Researcher: The target is HxsD, a His-Xaa-Ser system protein from Gammaproteobacteria.

Target sequence: MESSQYVVDRRLYSDDVVARAAHRYTGKHKVELRIEGDTIVASFESPSLPEDIDASFARDLLDERLRAQVRAETAGLQEELLKAALAQAQPPVTPDVQV

Starting binder: SIDIEDVLDQVIDLLENNKGVDLSDEFEVESLVEDYLEENVEDEDPDIYVDVDVRIARIKDGQPVVAILIRLIPNDPSKLPEQLQAGIAIYPVQ

Modeller: All structures and effects on binding here are computed predictions, not measurements.

Researcher: What do V50Y and L80W do to the binder in the first round?

Modeller: They are predicted to impair binding. The binder's Val50, on strand 1, grazes target Arg71, and its loop residue Leu80 rests against target Val70. The variant cannot be placed reliably on the target. Aromatic rings may be too bulky here, but either replacement could be responsible.

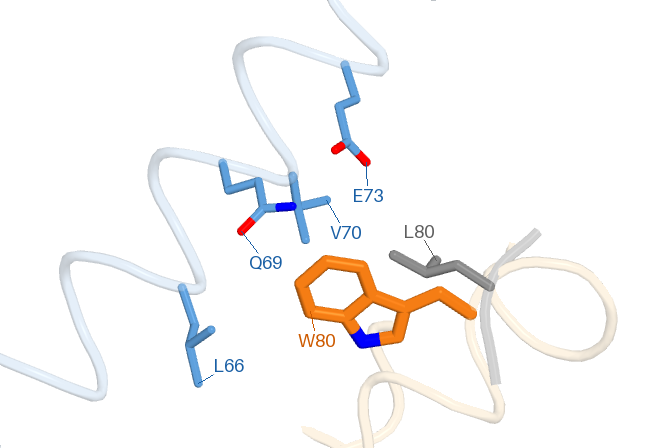
L80W, with the old side chain gray, the new one orange, and target Leu66, Gln69, Val70 and Glu73 blue. Each close-up shows one of several predicted models, with close polar atoms joined by dashes; the text follows the consensus of the predictions, so the two can differ.

Researcher: What about D61F, in a binder loop?

Modeller: Predicted affinity falls. Asp61 only brushes target Pro91. An aromatic ring can stack on proline, but no dependable complex emerges, so perhaps this loop has too little room for one.

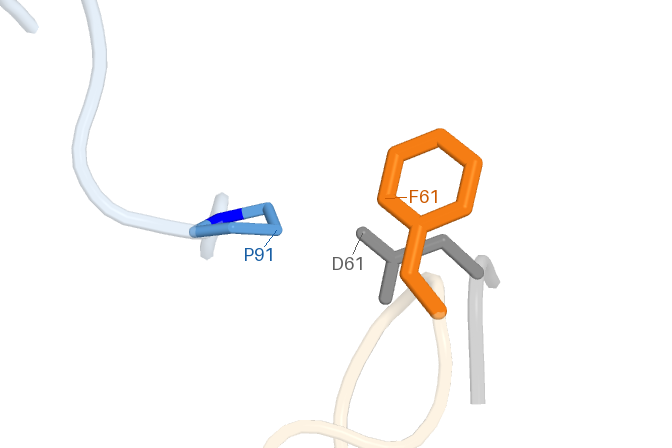
D61F beside target Pro91.

Researcher: And V50Y's smaller counterpart, V50T, together with G87Q?

Modeller: That pair is predicted to bind worse than the start. Binder Val50 lightly touches target Arg71, and Gly87, on binder strand 3, lightly touches target Leu81. The new contacts are uncertain. Glutamine may crowd a space suited to glycine, though its effect cannot be separated from threonine's.

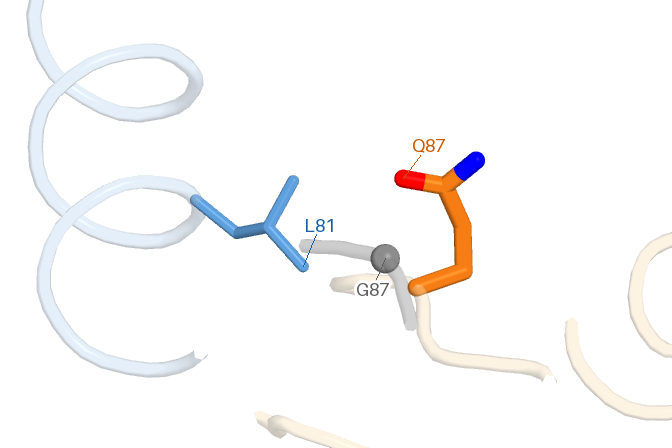
G87Q next to target Leu81.

Researcher: How do I59D and R71N fare?

Modeller: Predicted binding is reduced. The binder's Ile59 lies against target Ala89, while its Arg71, on strand 2, hydrogen-bonds to the target's Thr74 and Arg71 backbone and leans on Gln78. The variant has no trustworthy placement. Plausibly, aspartate spoils a nonpolar contact, or asparagine is too short to reach the target helix.

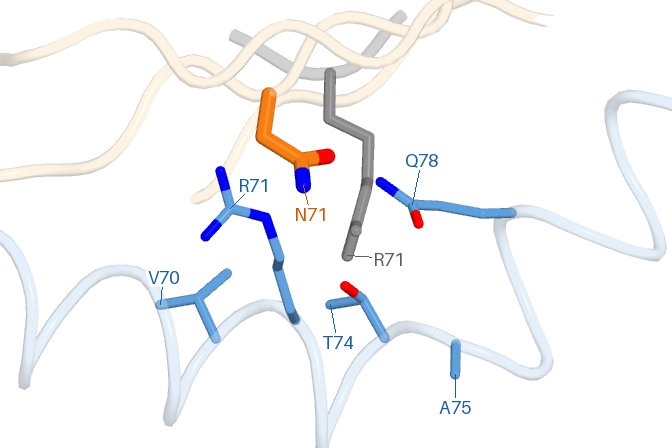
R71N with target Val70, Arg71, Thr74, Ala75 and Gln78.

Researcher: What happens with A67E?

Modeller: Predicted affinity falls sharply, so the start remains the running best. Ala67, on binder strand 2, just reaches target Leu82. The glutamate variant's arrangement is unresolved, but a longer, charged side chain probably fits poorly beside that leucine.

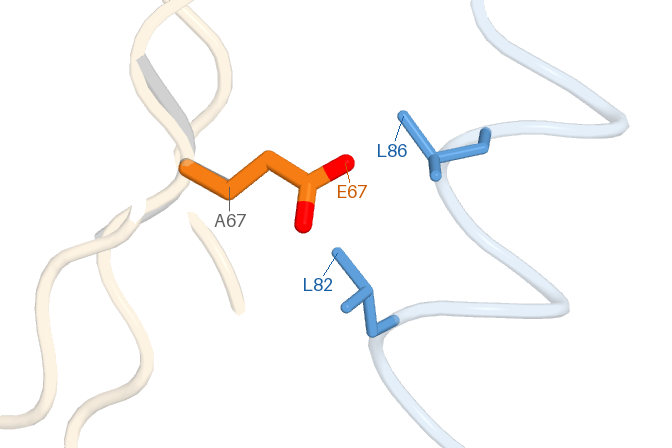
A67E laid onto the earlier design's pose, with target Leu82 and Leu86.

Researcher: The next round combines D61A and A86T. What follows?

Modeller: Predicted binding is improved, and both replacements enter the running best. Binder Ala61 settles against target Pro91, which aspartate only skimmed. On strand 3, Thr86 keeps alanine's faint contact with target Leu81 and brushes Val99 instead of Leu77. Better packing on the proline may help, although neither replacement is tested alone.

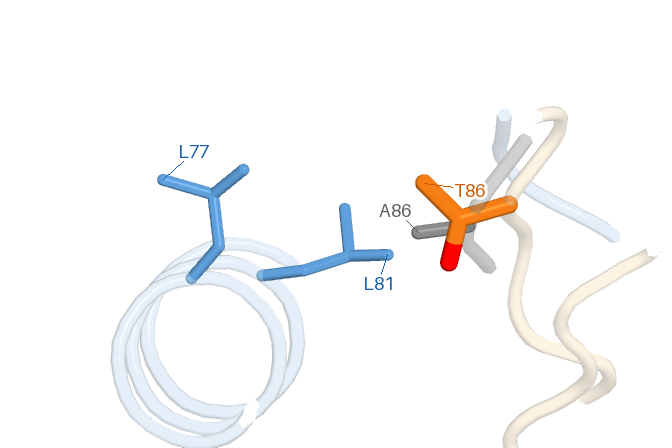
A86T with target Leu77 and Leu81.

Researcher: On that background, what do D53N and N75E give?

Modeller: The variant is expected to be a weaker binder. Neither residue at binder position 53 contacts the target steadily. In the binder's loop, Asn75 hydrogen-bonds to target Arg67; Glu75 makes that a salt bridge but sits close to target Asp63. Repulsion may outweigh the new attraction, or losing the charge at 53 may matter.

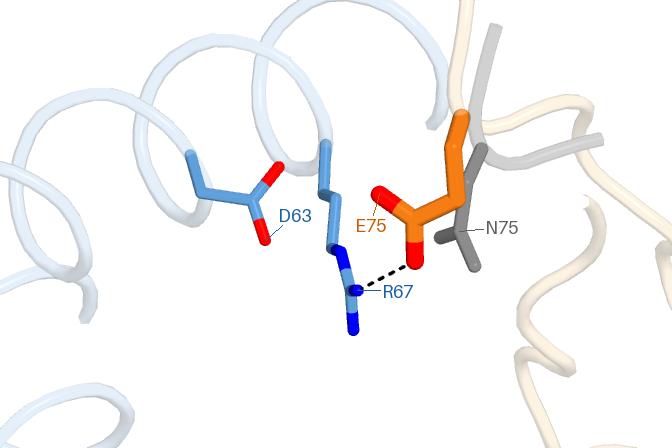
N75E with target Asp63 and Arg67.

Researcher: What about I12S, in the binder's first helix?

Modeller: It is predicted to impair binding severely. Ile12 sits against target Pro95, and with serine no reliable complex forms. A small polar group probably gives up that hydrophobic contact and might also loosen the binder's own fold.

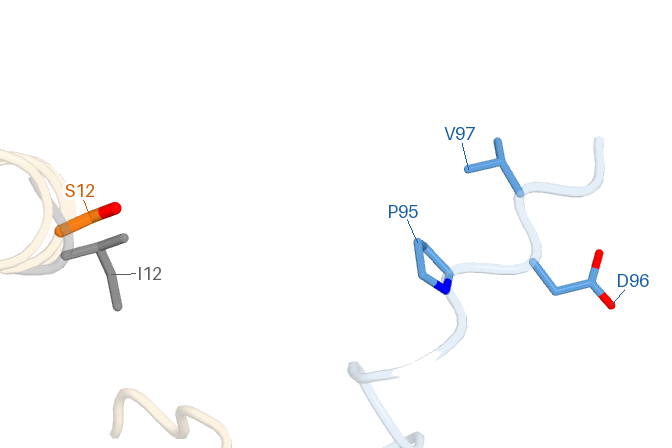
I12S near target Pro95, Asp96 and Val97.

Researcher: And L69E with G87S?

Modeller: This variant is predicted to bind far worse. Leu69, on binder strand 2, presses against target Gln78, while binder Gly87 skims target Leu81, Gln98 and Val99. Where the new side chains would sit is unclear. Burying a charge could be costly, as could crowding the glycine site.

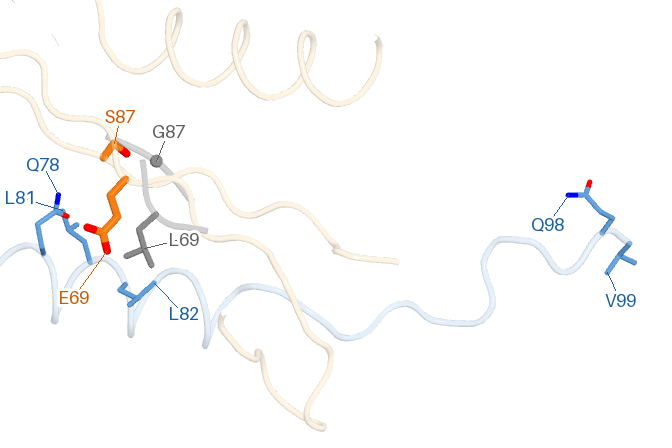
L69E and G87S with target Gln78, Leu81, Leu82, Gln98 and Val99.

Researcher: What does L69N do alone?

Modeller: Predicted binding is again greatly reduced, with no credible placement. Asparagine is neutral, so charge is not needed for the loss. Both results suggest that binder position 69 needs a nonpolar surface against target Gln78.

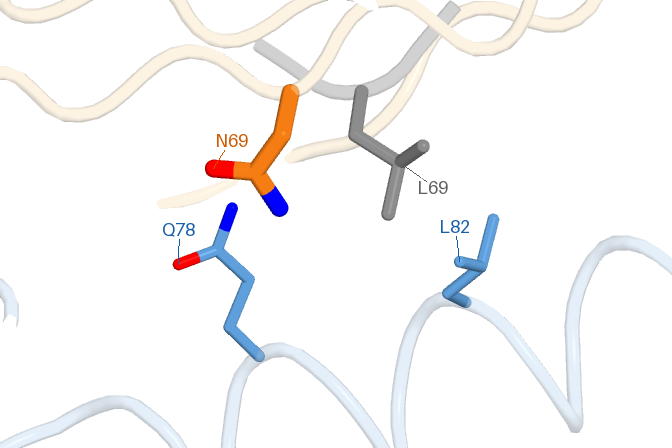
L69N with target Gln78 and Leu82.

Researcher: How does the round with V65I and A89L turn out?

Modeller: Predicted affinity drops steeply. On the binder's strands, Val65 nestles against target Val93, and Ala89 grazes target Asp96 and Val97. The variant's contacts cannot be assigned. Both replacements stay hydrophobic but add bulk, suggesting that at least one site is tight.

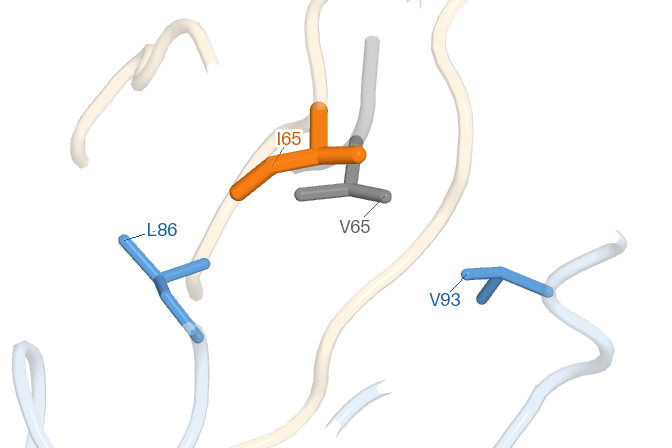
V65I laid onto the earlier design's pose, with target Leu86 and Val93.

Researcher: What comes of R71Q?

Modeller: It is predicted to improve binding and joins the running best. Binder Gln71 keeps the hydrogen bond to target Thr74 and packs against Thr74 and Gln78, giving up the hydrogen bond to Gln78 and the contacts with target Arg71. Removing a positive charge beside that arginine may help. Asparagine also removes it, but is shorter and came paired with I59D.

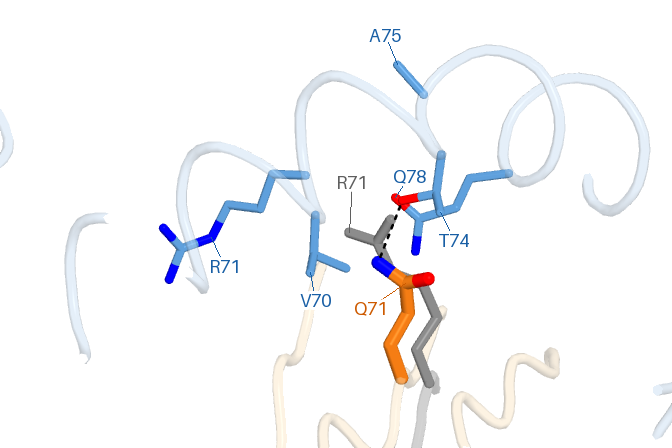
R71Q among target Val70, Arg71, Thr74, Ala75 and Gln78.

Researcher: And N75R with I88V?

Modeller: Predicted affinity rises, and both are carried forward. Binder Arg75 exchanges asparagine's hydrogen bond to target Arg67 for packing and a salt bridge with target Asp63, despite the nearby target Arg59. Binder Val88 loses touch with target Leu82 and Ala85 but keeps Leu81 and the backbone hydrogen bond to Gln98. Binder Tyr49 also changes partners, so the gain has no single clear source.

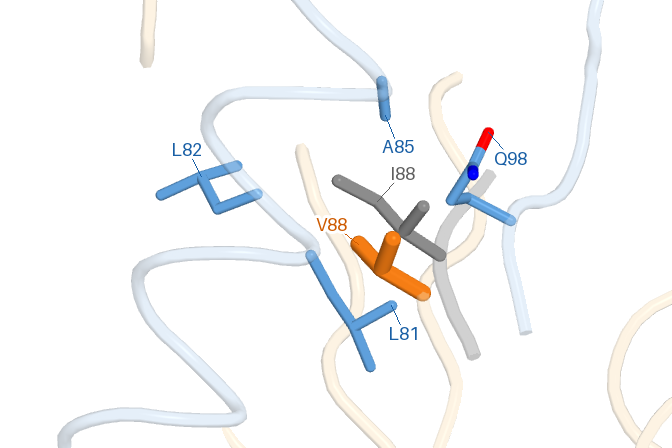
I88V with target Leu81, Leu82, Ala85 and Gln98.

Researcher: What do Y49W and D53Q do on strand 1?

Modeller: The result is expected to be a much weaker binder. Trp49 still lies against target Asp63 and Arg67 but lacks tyrosine's hydrogen bonds to target Arg24 and Glu64. Gln53 trades a salt bridge with target Arg71 for a hydrogen bond to target Gln78. The binder's first helix also loses contact with target Val97 and Val99. Any of these changes could contribute.

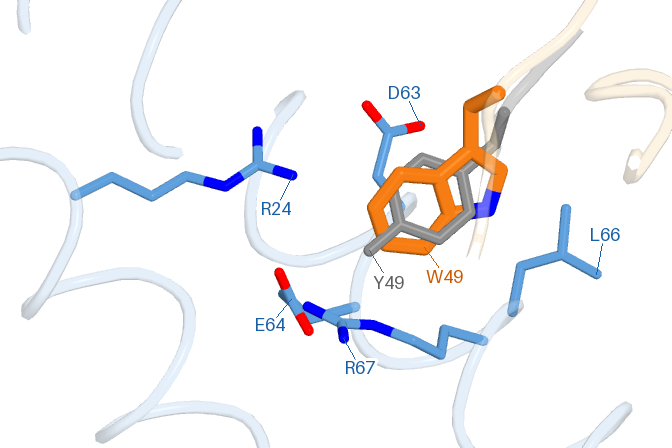
Y49W with target Arg24, Asp63, Glu64, Leu66 and Arg67.

Researcher: What about Y49L with A61S?

Modeller: This pair is predicted to bind better and becomes the running best. Binder Leu49 fits against target Asp63, Leu66 and Arg67, while Ser61 retains alanine's contact with target Pro91. Binder Glu38 and Glu42 gain salt bridges to target Arg24 and Arg67 respectively, as binder Asp51 loses its own to Arg67. Tyrosine's hydrogen bonds thus look dispensable, and the smaller leucine may let the target's arginines find other partners.

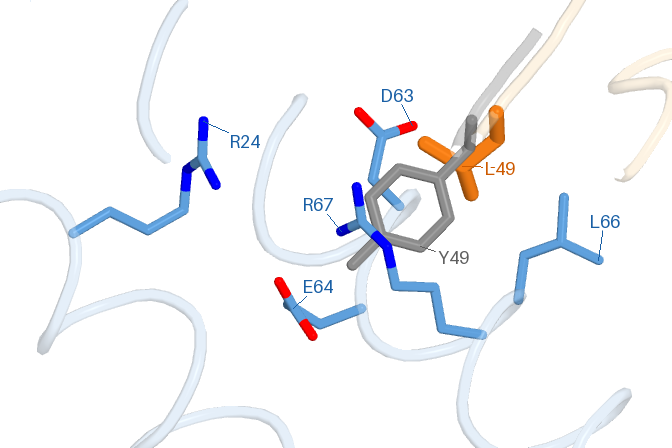
Y49L with target Arg24, Asp63, Glu64, Leu66 and Arg67.

Researcher: How does R75I compare?

Modeller: Predicted binding is essentially unchanged, so the binder keeps Arg75. Isoleucine loses the salt bridge to target Asp63 and only brushes that residue and Leu66. The bridge therefore seems to add little overall.

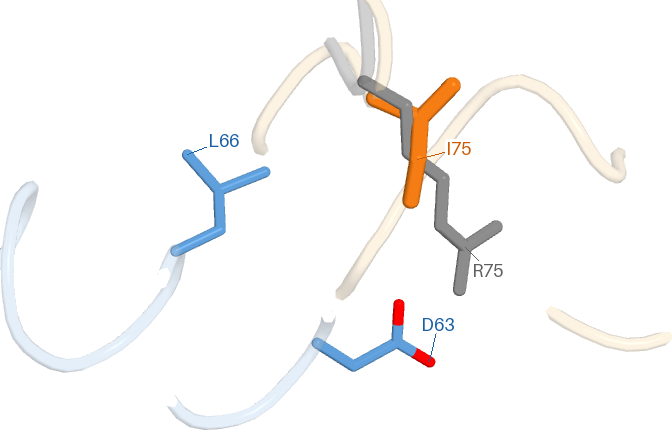
R75I near target Asp63 and Leu66.

Researcher: And K60P with V88I?

Modeller: Predicted affinity stays about level, and neither is kept. In the binder's loop, Lys60 has no lasting target contact, whereas Pro60 grazes target Leu86, Ala87 and Ala89. Binder Ile88 regains target Leu82 and Ala85, while binder Gln71 stops packing against target Gln78. These changes may be minor or may cancel.

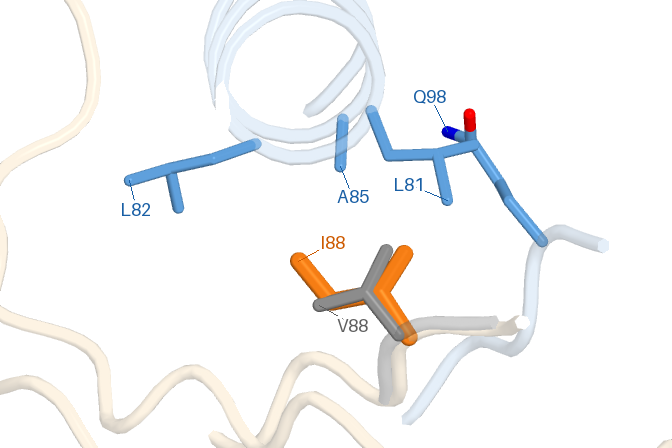
V88I with target Leu81, Leu82, Ala85 and Gln98.

Researcher: Which design is best overall?

Modeller: The one carrying Y49L, D61S, R71Q, N75R, A86T and I88V, which is predicted to bind far better than the start.

Its sequence: SIDIEDVLDQVIDLLENNKGVDLSDEFEVESLVEDYLEENVEDEDPDILVDVDVRIARIKSGQPVVAILIQLIPRDPSKLPEQLQTGVAIYPVQ

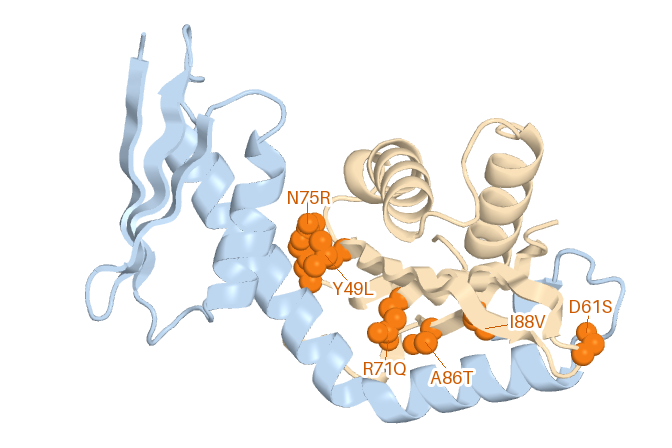
The final complex, with the target pale blue, the binder pale orange, and side chains that differ from the start as orange spheres.

Researcher: What does this target want from a binder?

Modeller: The predictions favor closely fitted nonpolar side chains along the target's helical surface and the extended stretch after it. The clearest cases are binder Ala67 near target Leu82, Leu69 near target Gln78, and Ile12 on target Pro95. Binder Val65 covers target Val93, while binder Val88 and Ile90 pair their backbones with target Gln98 and Asp96. Valine and isoleucine both appear acceptable at 88.

Around that core, they favor complementary charges: binder Glu38, Glu42, Asp51 and Asp53 facing target Arg24, Arg67 and Arg71, and binder Arg55 facing target Glu79. In the binder, they also favor glutamine at 71 and, on evidence from paired replacements, leucine at 49 and a small residue at 61. Position 75 takes arginine or isoleucine.

They argue against polar or charged replacements at binder positions 12, 67 and 69, and phenylalanine at 61. Less certainly, because those changes came in pairs, they disfavor tryptophan at 49, acids at 59 or 75, losing the acid at 53, and added bulk at 65, 80, 87 or 89.